An Antibody Fv on a Helical Face of a Chemotaxis Transducer

The target was a methyl-accepting chemotaxis sensory transducer from Comamonadaceae, possibly only one domain of it; such proteins help bacteria sense chemical cues. The binder was an antibody Fv. Structures and outcomes alike were computed, and no experiment stands behind any binding judgment here. Residues are numbered sequentially along each chain as shown.

Target sequence: MTAVVKEIRLGWSLEVSHLKHQIQAAASWKPETAALRRDLEIMAEVGNEVFGEGTHWIEERTVPTKPE

Starting design: VH: DVQLVESGGGLVQPGGSRKLSCAASGFTIGDYRMHWVRQAPEMGLEWVAYIQRYGDKGYYGDTVKGRFTISRDNPKNTLFLQMTSLRSEDTAMYYCARLVPSRNQSSKKNNYWGQGTSVTVSS VL: NIMLTQSPSSLAVSAGERVTMSCKSTQSVVFASHGKPMLAWYQQKPGQSPKLLIYWASNRYSGVPDRFTGSGSGTDFTLTINSVQPEDLAVYYCHQHLGLPTFGGGTKLEIK

Predicted starting complex, target first:
Amino acid sequence: MTAVVKEIRLGWSLEVSHLKHQIQAAASWKPETAALRRDLEIMAEVGNEVFGEGTHWIEERTVPTKPE
Amino acid sequence: DVQLVESGGGLVQPGGSRKLSCAASGFTIGDYRMHWVRQAPEMGLEWVAYIQRYGDKGYYGDTVKGRFTISRDNPKNTLFLQMTSLRSEDTAMYYCARLVPSRNQSSKKNNYWGQGTSVTVSS
Amino acid sequence: NIMLTQSPSSLAVSAGERVTMSCKSTQSVVFASHGKPMLAWYQQKPGQSPKLLIYWASNRYSGVPDRFTGSGSGTDFTLTINSVQPEDLAVYYCHQHLGLPTFGGGTKLEIK
């Protein structure tokens, strides 16, 4: 069986752009840690507070670990 | 007008407990992230905790995590900080605050601090 | 955690002089969705609660005189007072709220 790791990132909507041609994306995927999840929760809350509810969220995925 | 008034400070022995209150008026406390910030005598500001806008989840500074609990009573429009296992380094003025602007890039006032309540942890 | 280091820790100047103080973060405080630095400056006069001066690194808060100017990006930020007044005697704190909130250690400004 292949070991897996959870990855998380901050996501946001196209509507959150003060850039003229918004590249709405999400931040880079990073392995989940308690500290990272806390920081992303705070960031999502700040984003929703400033730019509107539902404009920022945490995205999750599970990927196989790469043996080295 | 917006007002934040802290209470519940005083002298407490090491290892003891104390619950601080912050009465809010002029706004609905449950609509905002609410913070506790402290300042030890002759020292700088230290962020202590905040409670999220839509739920009861609190976030804590490393120096107080596991010992302090932030909560609020929305019908009473009051924020709380329950402190336990108090240490001498917890001696400080404790401020209740709405920090940094929320919602829009408005010039309207939306940053508010209380006057503080003093907690002294001493034998 | 994102830590903030302020310098100098204190300074004294004459009224009318220009003052510059620094705040440096251990990692970027830029909010990825909007590109704004989540950095604020607070003023605390003796015996008073802190007051917000600058938000998003460079935006003056309501009622703040235009002699106060914030600048910088990424990890390096500056608060400038173009012509210091006697009432500017205070400790100035930078504050970030991109992650778990933190304050800098403060810069104490005295007027000679």
């Amino acid at each position: 069986m292949t070991a897996v790791v959870k990855e998380i990132r901050l996501g946001w909507s196209l509507e959150v752009s003060h850039l003229k041609h918004q590249i709405q994306a999400a931040a880079s995927w990073k392995p989940e840690t308690a500290a990272l999840r806390r920081d992303l929760e705070i960031m999502a809350e700040v984003g929703n507070e400033v730019f509107g509810e539902g404009t920022h969220w945490i995205e999750e995925r599970t990927v196989p670990t790469k043996p080295e | 007008d917006v007002q934040l008034v802290e209470s519940g400070g005083g002298l407490v022995q090491p290892g003891g407990s104390r619950k601080l209150s912050c009465a809010a008026s002029g706004f609905t406390i449950g609509d905002y992230r609410m913070h506790w910030v402290r300042q030890a005598p002759e020292m700088g500001l230290e962020w202590v905790a905040y409670i999220q806008r839509y739920g009861d989840k609190g976030y804590y500074g490393d120096t107080v995590k596991g010992r302090f609990t932030i909560s609020r009573d929305n019908p009473k429009n009051t924020l709380f900080l329950q402190m336990t296992s108090l240490r001498s380094e917890d001696t400080a003025m404790y401020y209740c605050a709405r920090l940094v602007p929320s919602r829009n890039q408005s010039s309207k006032k939306n940053n508010y601090w209380g006057q503080g309540t003093s907690v002294t942890v001493s034998s | 955690n994102i830590m903030l280091t302020q310098s100098p820790s204190s300074l004294a100047v004459s009224a009318g002089e220009r003052v510059t103080m620094s705040c440096k973060s251990t990692q970027s405080v830029v909010f990825a969705s909007h590109g704004k630095p989540m950095l604020a400056w607070y003023q605390q006069k003796p015996g008073q609660s802190p007051k917000l001066l600058i938000y998003w690194a460079s935006n003056r808060y309501s009622g703040v005189p235009d002699r106060f100017t914030g600048s910088g990006s990424g990890t390096d930020f500056t608060l400038t007072i173009n012509s210091v007044q006697p009432e500017d005697l205070a400790v100035y704190y930078c504050h970030q709220h991109l992650g778990l909130p933190t304050f800098g250690g403060g810069t104490k400004l005295e007027i000679k």

The starting design sat mainly on a target helix. Heavy-chain Arg33, Tyr50, Arg53, Lys57 and Tyr59 met its acidic side, Glu41, Glu45, Glu49 and Glu53, with the two tyrosines also covering Ile42. The light chain took the greasier ground: Phe31, Ala32, Ser33 and His34 of the first CDR loop lay around Leu10, Trp12, Phe51 and His56, while Leu98 and Leu100 covered Met43, Arg38 and Ile42. This design was the first incumbent. Each variant below was built on the incumbent of its moment and compared with it.

1. In the variant pairing heavy-chain arginine 53 to asparagine (CDR-H2) with light-chain glycine 99 to aspartate (CDR-L3), predicted recognition of the target was far poorer than in the incumbent, which stayed. Arg53 had bridged Glu53, packed against Glu49 and hydrogen-bonded Glu45 through its backbone; Gly99 had only grazed Asp39 and Ile42. The model could not place the variant reliably, so its new contacts cannot be read. Asparagine's lack of positive charge beside these glutamates may have contributed.

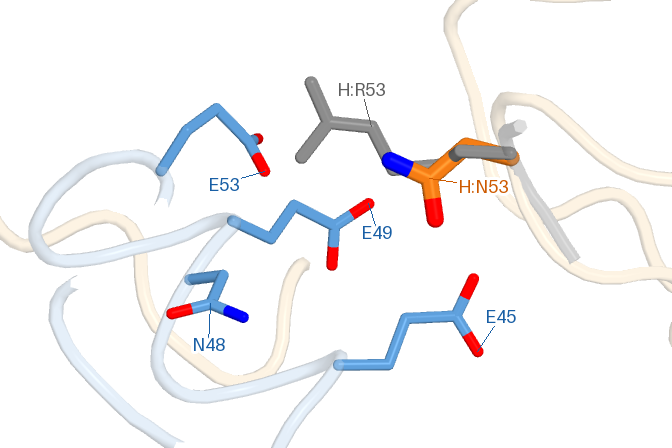
Heavy-chain arginine 53 to asparagine, laid onto the earlier pose, with the old side chain gray, the new one orange and target Glu45, Asn48, Glu49 and Glu53 blue. In every panel, a dashed line is a polar contact in that particular model; the description keeps to bonds found in a majority of the models.

2. The variant with heavy-chain tyrosine 50 to arginine (CDR-H2) and light-chain histidine 34 to threonine (CDR-L1) was predicted to bind the target much less tightly than the incumbent, which was kept. Tyr50 had packed on Ile42 and hydrogen-bonded Glu45, and His34 had rested on Phe51. Here too no trustworthy placement emerged. One plausible factor is that arginine lacks the aromatic ring that had covered Ile42.

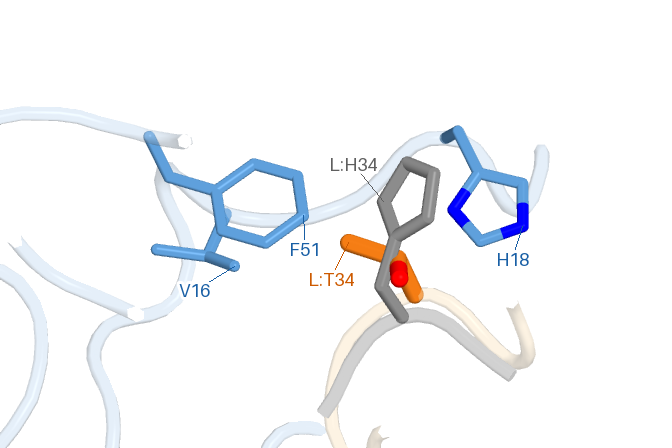
Light-chain histidine 34 to threonine, laid onto the earlier pose, with target Val16, His18 and Phe51.

3. Comment attached to heavy-chain asparagine 104 to glycine (CDR-H3) with light-chain glycine 99 to threonine: the pair was expected to help binding, and it became the new incumbent. Position 104 had no steady target contact before or after. Thr99 packed on Asp39, which glycine had only grazed, probably because it has a side chain to offer. Elsewhere, Arg33 moved its salt bridge from Glu49 to Glu45, and Ser102 and Arg103 gained hydrogen bonds to Glu49. The swaps were not tested apart.

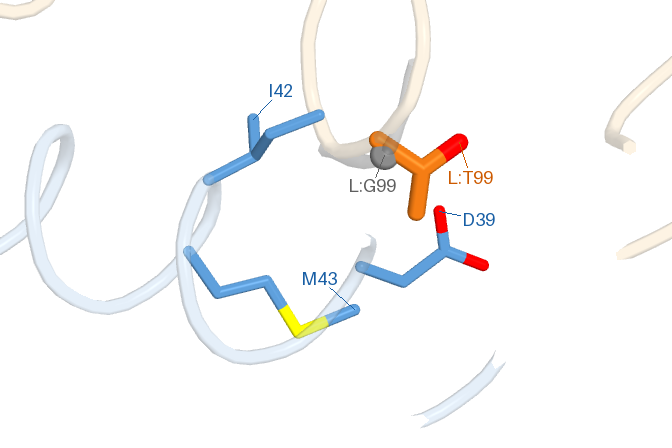
Light-chain glycine 99 to threonine, with target Asp39, Ile42 and Met43.

4. Adding light-chain serine 33 to glycine and methionine 38 to tyrosine, both in CDR-L1, was predicted to make binding no different, and the incumbent stayed. Ser33 had packed on Trp12 and His56 and hydrogen-bonded His56; glycine only brushed Trp12. Met38 had scarcely met Val46, whereas tyrosine packed on it. The larger side chain at 38 may have offset what was lost at 33.

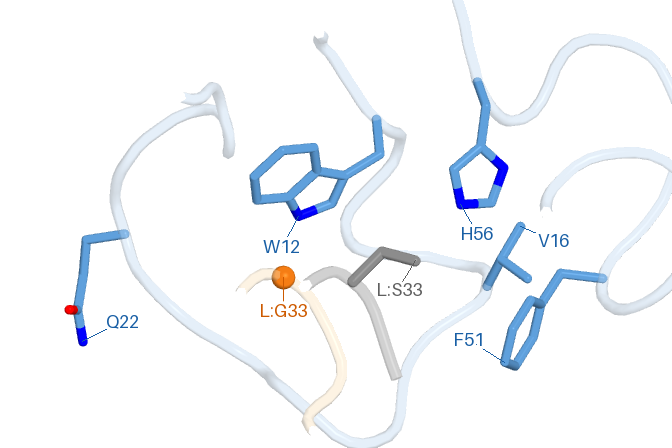
Light-chain serine 33 to glycine, with target Trp12, Val16, Gln22, Phe51 and His56.

5. Bottom line on heavy-chain arginine 103 to histidine (CDR-H3) with light-chain phenylalanine 31 to tryptophan (CDR-L1): poorer predicted binding, with the incumbent retained. Arg103 had hydrogen-bonded the backbone of Glu49 and packed on Val50; histidine, a shorter side chain, made no steady contact, perhaps for want of reach. Trp31 kept Val46 and Gly47 and added Phe51 and His56, but gave up Leu10 and Met43. Arg33 also lost its salt bridge with Glu45.

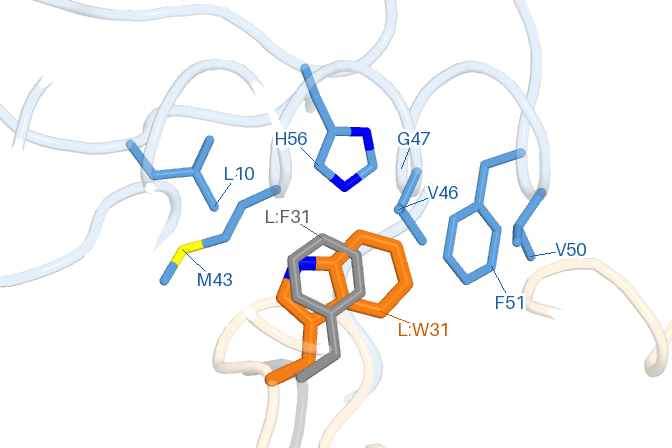
Light-chain phenylalanine 31 to tryptophan, with target Leu10, Met43, Val46, Gly47, Val50, Phe51 and His56.

6. With heavy-chain glutamine 52 to glutamate and lysine 57 to arginine (both CDR-H2) and light-chain threonine 99 to arginine introduced, the predicted affinity for the target fell, and the incumbent stood. Gln52 had hydrogen-bonded Glu45; Glu52 set a like charge near it, a likely source of repulsion. Arg57 kept the salt bridge to Glu41, and Arg99 gained one to Asp39. Meanwhile Tyr50 lost its packing on Ile42, and Ser102 and Arg103 lost their hydrogen bonds to Glu49.

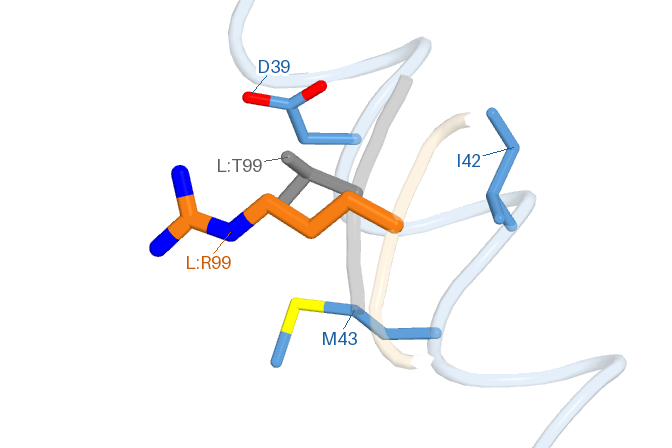
Light-chain threonine 99 to arginine, with target Asp39, Ile42 and Met43.

7. In the variant carrying heavy-chain tyrosine 59 to arginine (CDR-H2) and light-chain threonine 99 to serine, predicted recognition of the target was poorer than in the incumbent, which remained. Tyr59 had packed on Arg38 and Ile42 and hydrogen-bonded Glu41. Arg59 bridged Glu41 and Glu45 but no longer packed on Arg38, and Lys57 lost its own bridge to Glu41. Ser99 still packed on Asp39 and hydrogen-bonded it. Arginine brought charge but not tyrosine's combination of ring and hydroxyl, which may be what suits this spot.

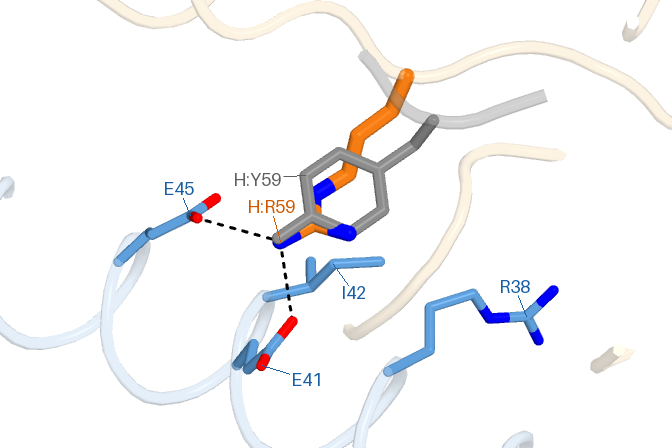
Heavy-chain tyrosine 59 to arginine, with target Arg38, Glu41, Ile42 and Glu45.

8. The variant with heavy-chain glutamine 52 to arginine and light-chain phenylalanine 31 to leucine and alanine 32 to proline was predicted to bind the target more tightly than the incumbent, and it took over that place. Arg52 packed on Glu45, where its positive charge is probably welcome. Leu31 touched its surroundings only lightly, a retreat from Phe31. Pro32 stayed on Trp12, added Leu10, and exchanged a backbone hydrogen bond to Gln22 for one to His18. The three swaps share the credit.

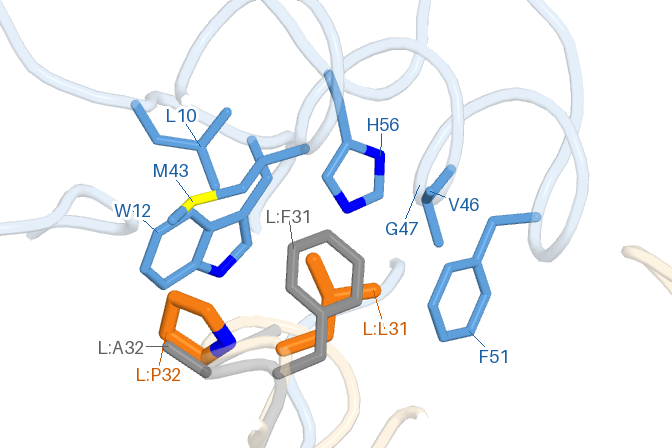
Light-chain phenylalanine 31 to leucine and alanine 32 to proline, with target Leu10, Trp12, Met43, Val46, Gly47, Phe51 and His56.

9. Comment attached to heavy-chain tyrosine 32 to histidine (CDR-H1) and lysine 109 to glutamate (CDR-H3), with light-chain threonine 99 to valine: the set was predicted not to matter for binding, so the incumbent stayed. Neither heavy-chain position had a steady target contact before or after. Val99 packed on Asp39 as threonine had, perhaps because the two are close in size.

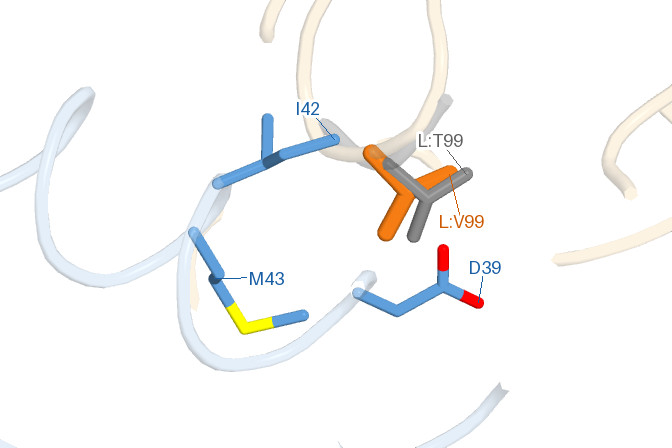
Light-chain threonine 99 to valine, with target Asp39, Ile42 and Met43.

10. Adding heavy-chain lysine 108 to leucine (CDR-H3) and light-chain histidine 97 to glycine (CDR-L3) was expected to leave binding no different, and the incumbent was kept. Position 108 was away from the target either way, and both His97 and Gly97 merely skimmed Ile42 and Val46, so there was probably little to lose. Arg33 did drop its salt bridge with Glu45, without a visible penalty.

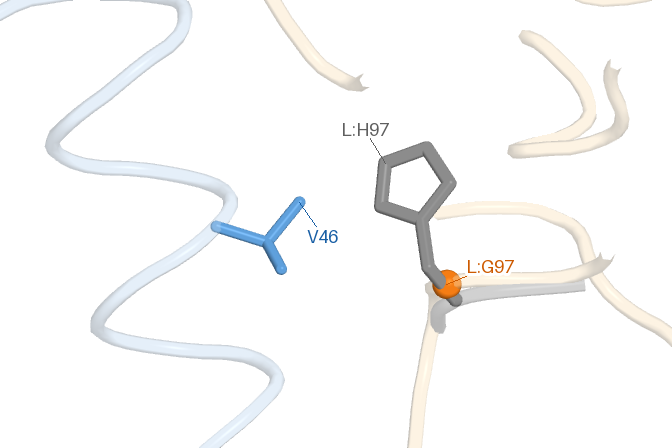
Light-chain histidine 97 to glycine, with target Val46.

11. Bottom line on heavy-chain proline 101 to valine (CDR-H3) with light-chain histidine 34 to tyrosine: improved predicted binding, making this the new incumbent. His34 had packed on Phe51 alone; Tyr34 covered Lys20, Val50 and Phe51, and its backbone hydrogen-bonded Lys20. The larger aromatic side chain probably helped it cover more. Val101 lightly touched Val50, where proline had no steady contact. Arg52 gained a salt bridge with Glu45, while Arg33 shifted its packing from Glu45 to Glu49. The pair was not separated.

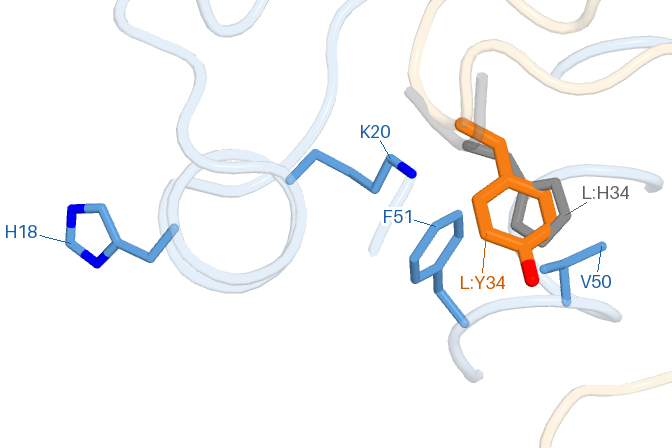
Light-chain histidine 34 to tyrosine, with target His18, Lys20, Val50 and Phe51.

12. With heavy-chain serine 102 to glycine (CDR-H3) and light-chain serine 33 to arginine introduced, the predicted affinity for the target fell, and the incumbent held. Ser102 had made only marginal contact with Glu49 and Val50; glycine made none. Arg33 of the light chain packed on Trp12, Leu14 and Phe51 and hydrogen-bonded the backbone of Ser13, but left His56. Arginine is far bulkier than serine and may have disturbed its neighbors: Tyr34 lost its packing on Val50.

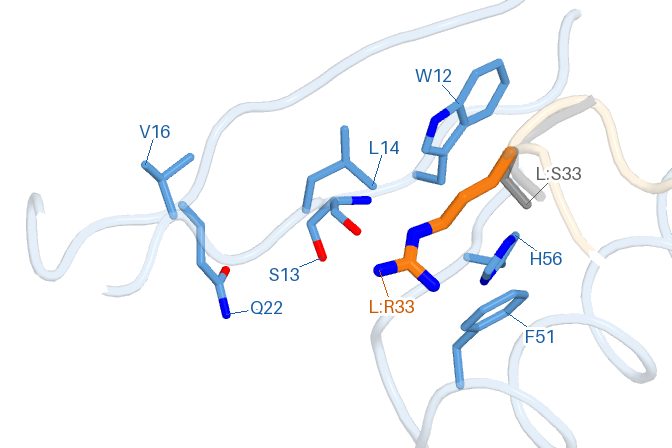
Light-chain serine 33 to arginine, with target Trp12, Ser13, Leu14, Val16, Gln22, Phe51 and His56.

13. In the variant joining heavy-chain arginine 52 to histidine and light-chain tyrosine 34 to histidine, predicted recognition of the target was poorer than in the incumbent, which stayed. His52 still packed on Glu45 but lost the salt bridge, plausibly because histidine is mostly uncharged near neutral pH. His34 kept Phe51 and gave up Lys20 and Val50. New contacts from Arg33 and Arg53 to Glu45, and from Tyr54 to Glu53, did not rescue the prediction.

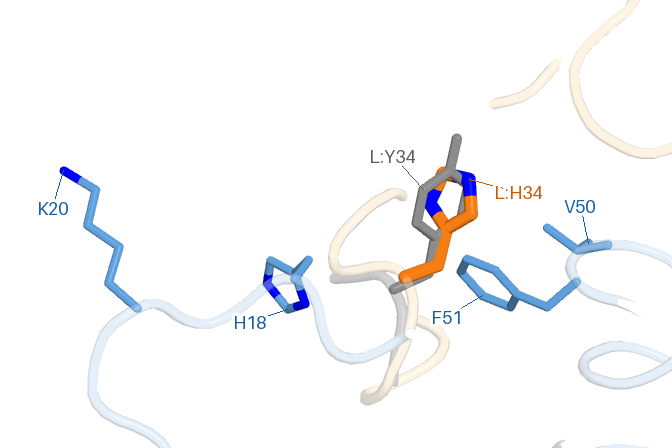
Light-chain tyrosine 34 to histidine, with target His18, Lys20, Val50 and Phe51.

14. The variant with heavy-chain tyrosine 54 to phenylalanine and serine 102 to proline, plus light-chain tyrosine 34 to methionine, was predicted to bind the target as well as the incumbent, which was retained. Position 54 had no steady contact either way, and Pro102 lost only serine's faint touch. Met34 gave up Lys20 but still packed on Val50 and Phe51, as a long, hydrophobic side chain plausibly can.

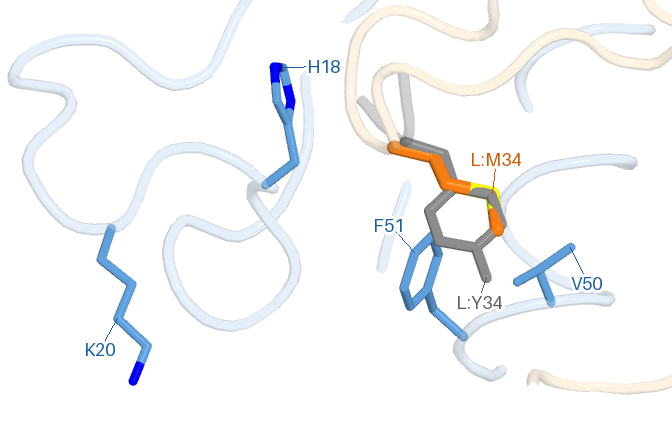
Light-chain tyrosine 34 to methionine, with target His18, Lys20, Val50 and Phe51.

15. Comment attached to heavy-chain tyrosine 59 to phenylalanine with light-chain serine 33 to histidine: the pair was predicted to hurt binding, and the incumbent stayed. Phe59 still packed on Arg38 and Ile42 but, without the hydroxyl, lost the hydrogen bond to Glu41, a likely cost. His33 kept its contacts with Trp12 and His56 and added Val16 and Phe51. Arg52 lost its salt bridge with Glu45. Which swap did the harm is unresolved.

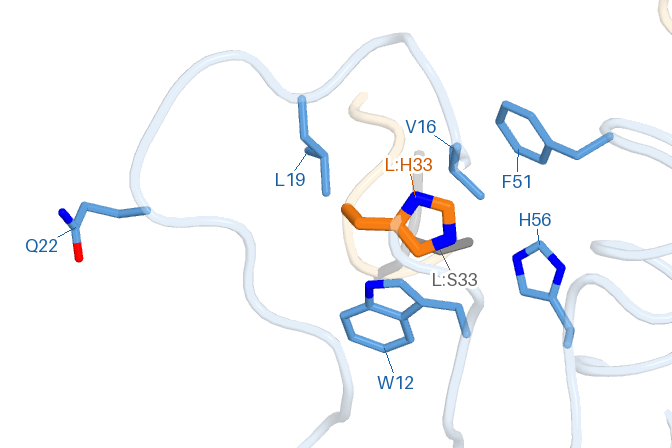
Light-chain serine 33 to histidine, with target Trp12, Val16, Leu19, Gln22, Phe51 and His56.

16. Adding heavy-chain valine 100 to asparagine and lysine 108 to glycine (both CDR-H3) and light-chain histidine 97 to glycine was predicted to make binding no different, and the incumbent was kept. Val100 had packed on Glu49, which asparagine only grazed. Positions 108 and 97 offered little before or after. Heavy-chain Arg33 gained packing on Glu45, which may have made up the difference.

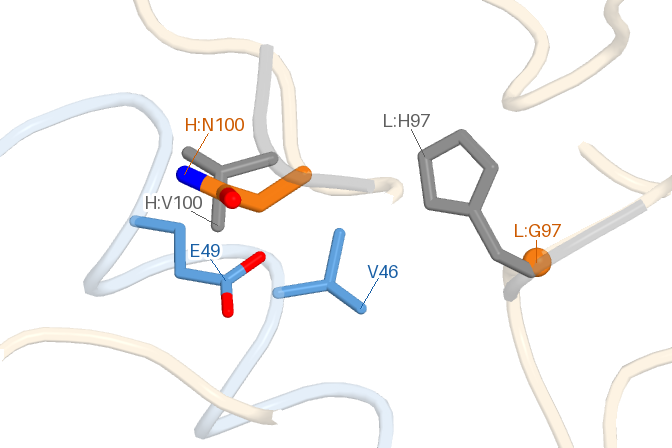
Light-chain histidine 97 to glycine and heavy-chain valine 100 to asparagine, with target Val46 and Glu49.

17. Bottom line on heavy-chain tyrosine 50 to phenylalanine with light-chain leucine 100 to arginine (CDR-L3): predicted binding unaffected, and the incumbent stayed. Phe50 kept its packing on Ile42 but lost the hydrogen bond to Glu45. Arg100 still packed on Arg38 and Ile42 despite the like charge near Arg38, and light-chain Asn1 lost its hydrogen bond to Arg38. The contacts alone do not explain why these losses cost nothing.

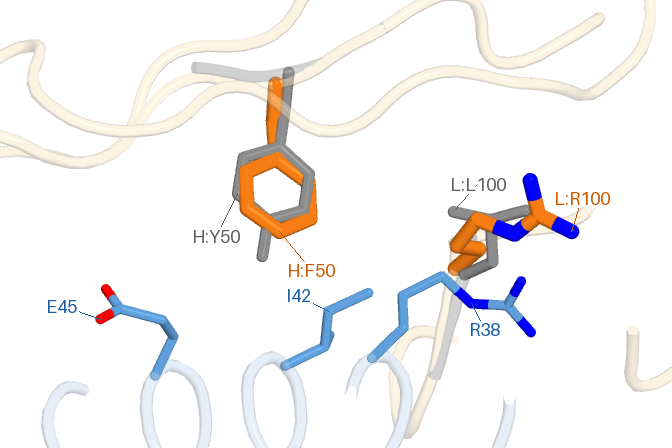
Light-chain leucine 100 to arginine and heavy-chain tyrosine 50 to phenylalanine, with target Arg38, Ile42 and Glu45.

The overall best was therefore the variant with Val101 and Tyr34, which also carried heavy-chain Arg52 and Gly104 and light-chain Leu31, Pro32 and Thr99. It was predicted to bind far better than the starting design.

Final design: VH: DVQLVESGGGLVQPGGSRKLSCAASGFTIGDYRMHWVRQAPEMGLEWVAYIRRYGDKGYYGDTVKGRFTISRDNPKNTLFLQMTSLRSEDTAMYYCARLVVSRGQSSKKNNYWGQGTSVTVSS VL: NIMLTQSPSSLAVSAGERVTMSCKSTQSVVLPSYGKPMLAWYQQKPGQSPKLLIYWASNRYSGVPDRFTGSGSGTDFTLTINSVQPEDLAVYYCHQHLTLPTFGGGTKLEIK

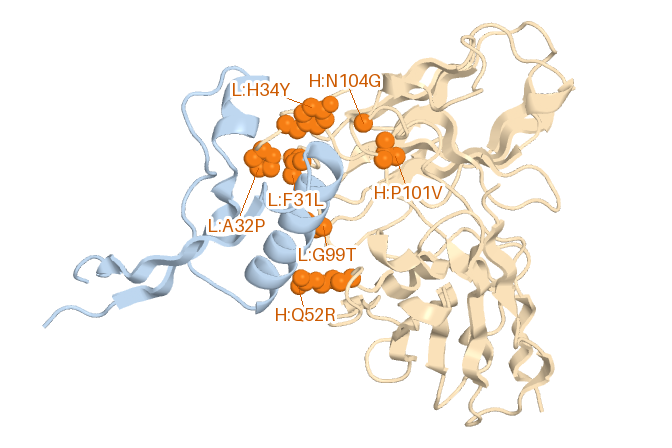
The whole final complex, target pale blue and binder pale orange, with side chains that differ from the start as orange spheres.

What the predictions favor is a binder with two kinds of surface. Toward target Glu41, Glu45 and Glu49, the heavy chain wants positive charge: Arg33, Arg52 and Lys57 all form salt bridges there. At position 52, arginine arrived with a gain, while glutamate and histidine appeared in weaker variants. Tyr59 is best left alone, since neither arginine nor phenylalanine kept pace in the pairs tried. At position 50 an aromatic ring seems to be the need. Arg103 also looks worth keeping.

Toward Leu10, Trp12, Val50 and Phe51, the light chain wants snug, mostly hydrophobic cover. Pro32 suits Trp12, and position 34 favors tyrosine, with methionine a predicted equal. Position 33 seems to prefer something small, because arginine and histidine both came with losses. At 99, threonine or valine can pack on Asp39; aspartate, which would add like charge there, is best avoided. Heavy-chain positions 32, 108 and 109 lie off the interface and appear free to vary. Because swaps were tried in groups, these preferences remain inferences about positions, not proofs.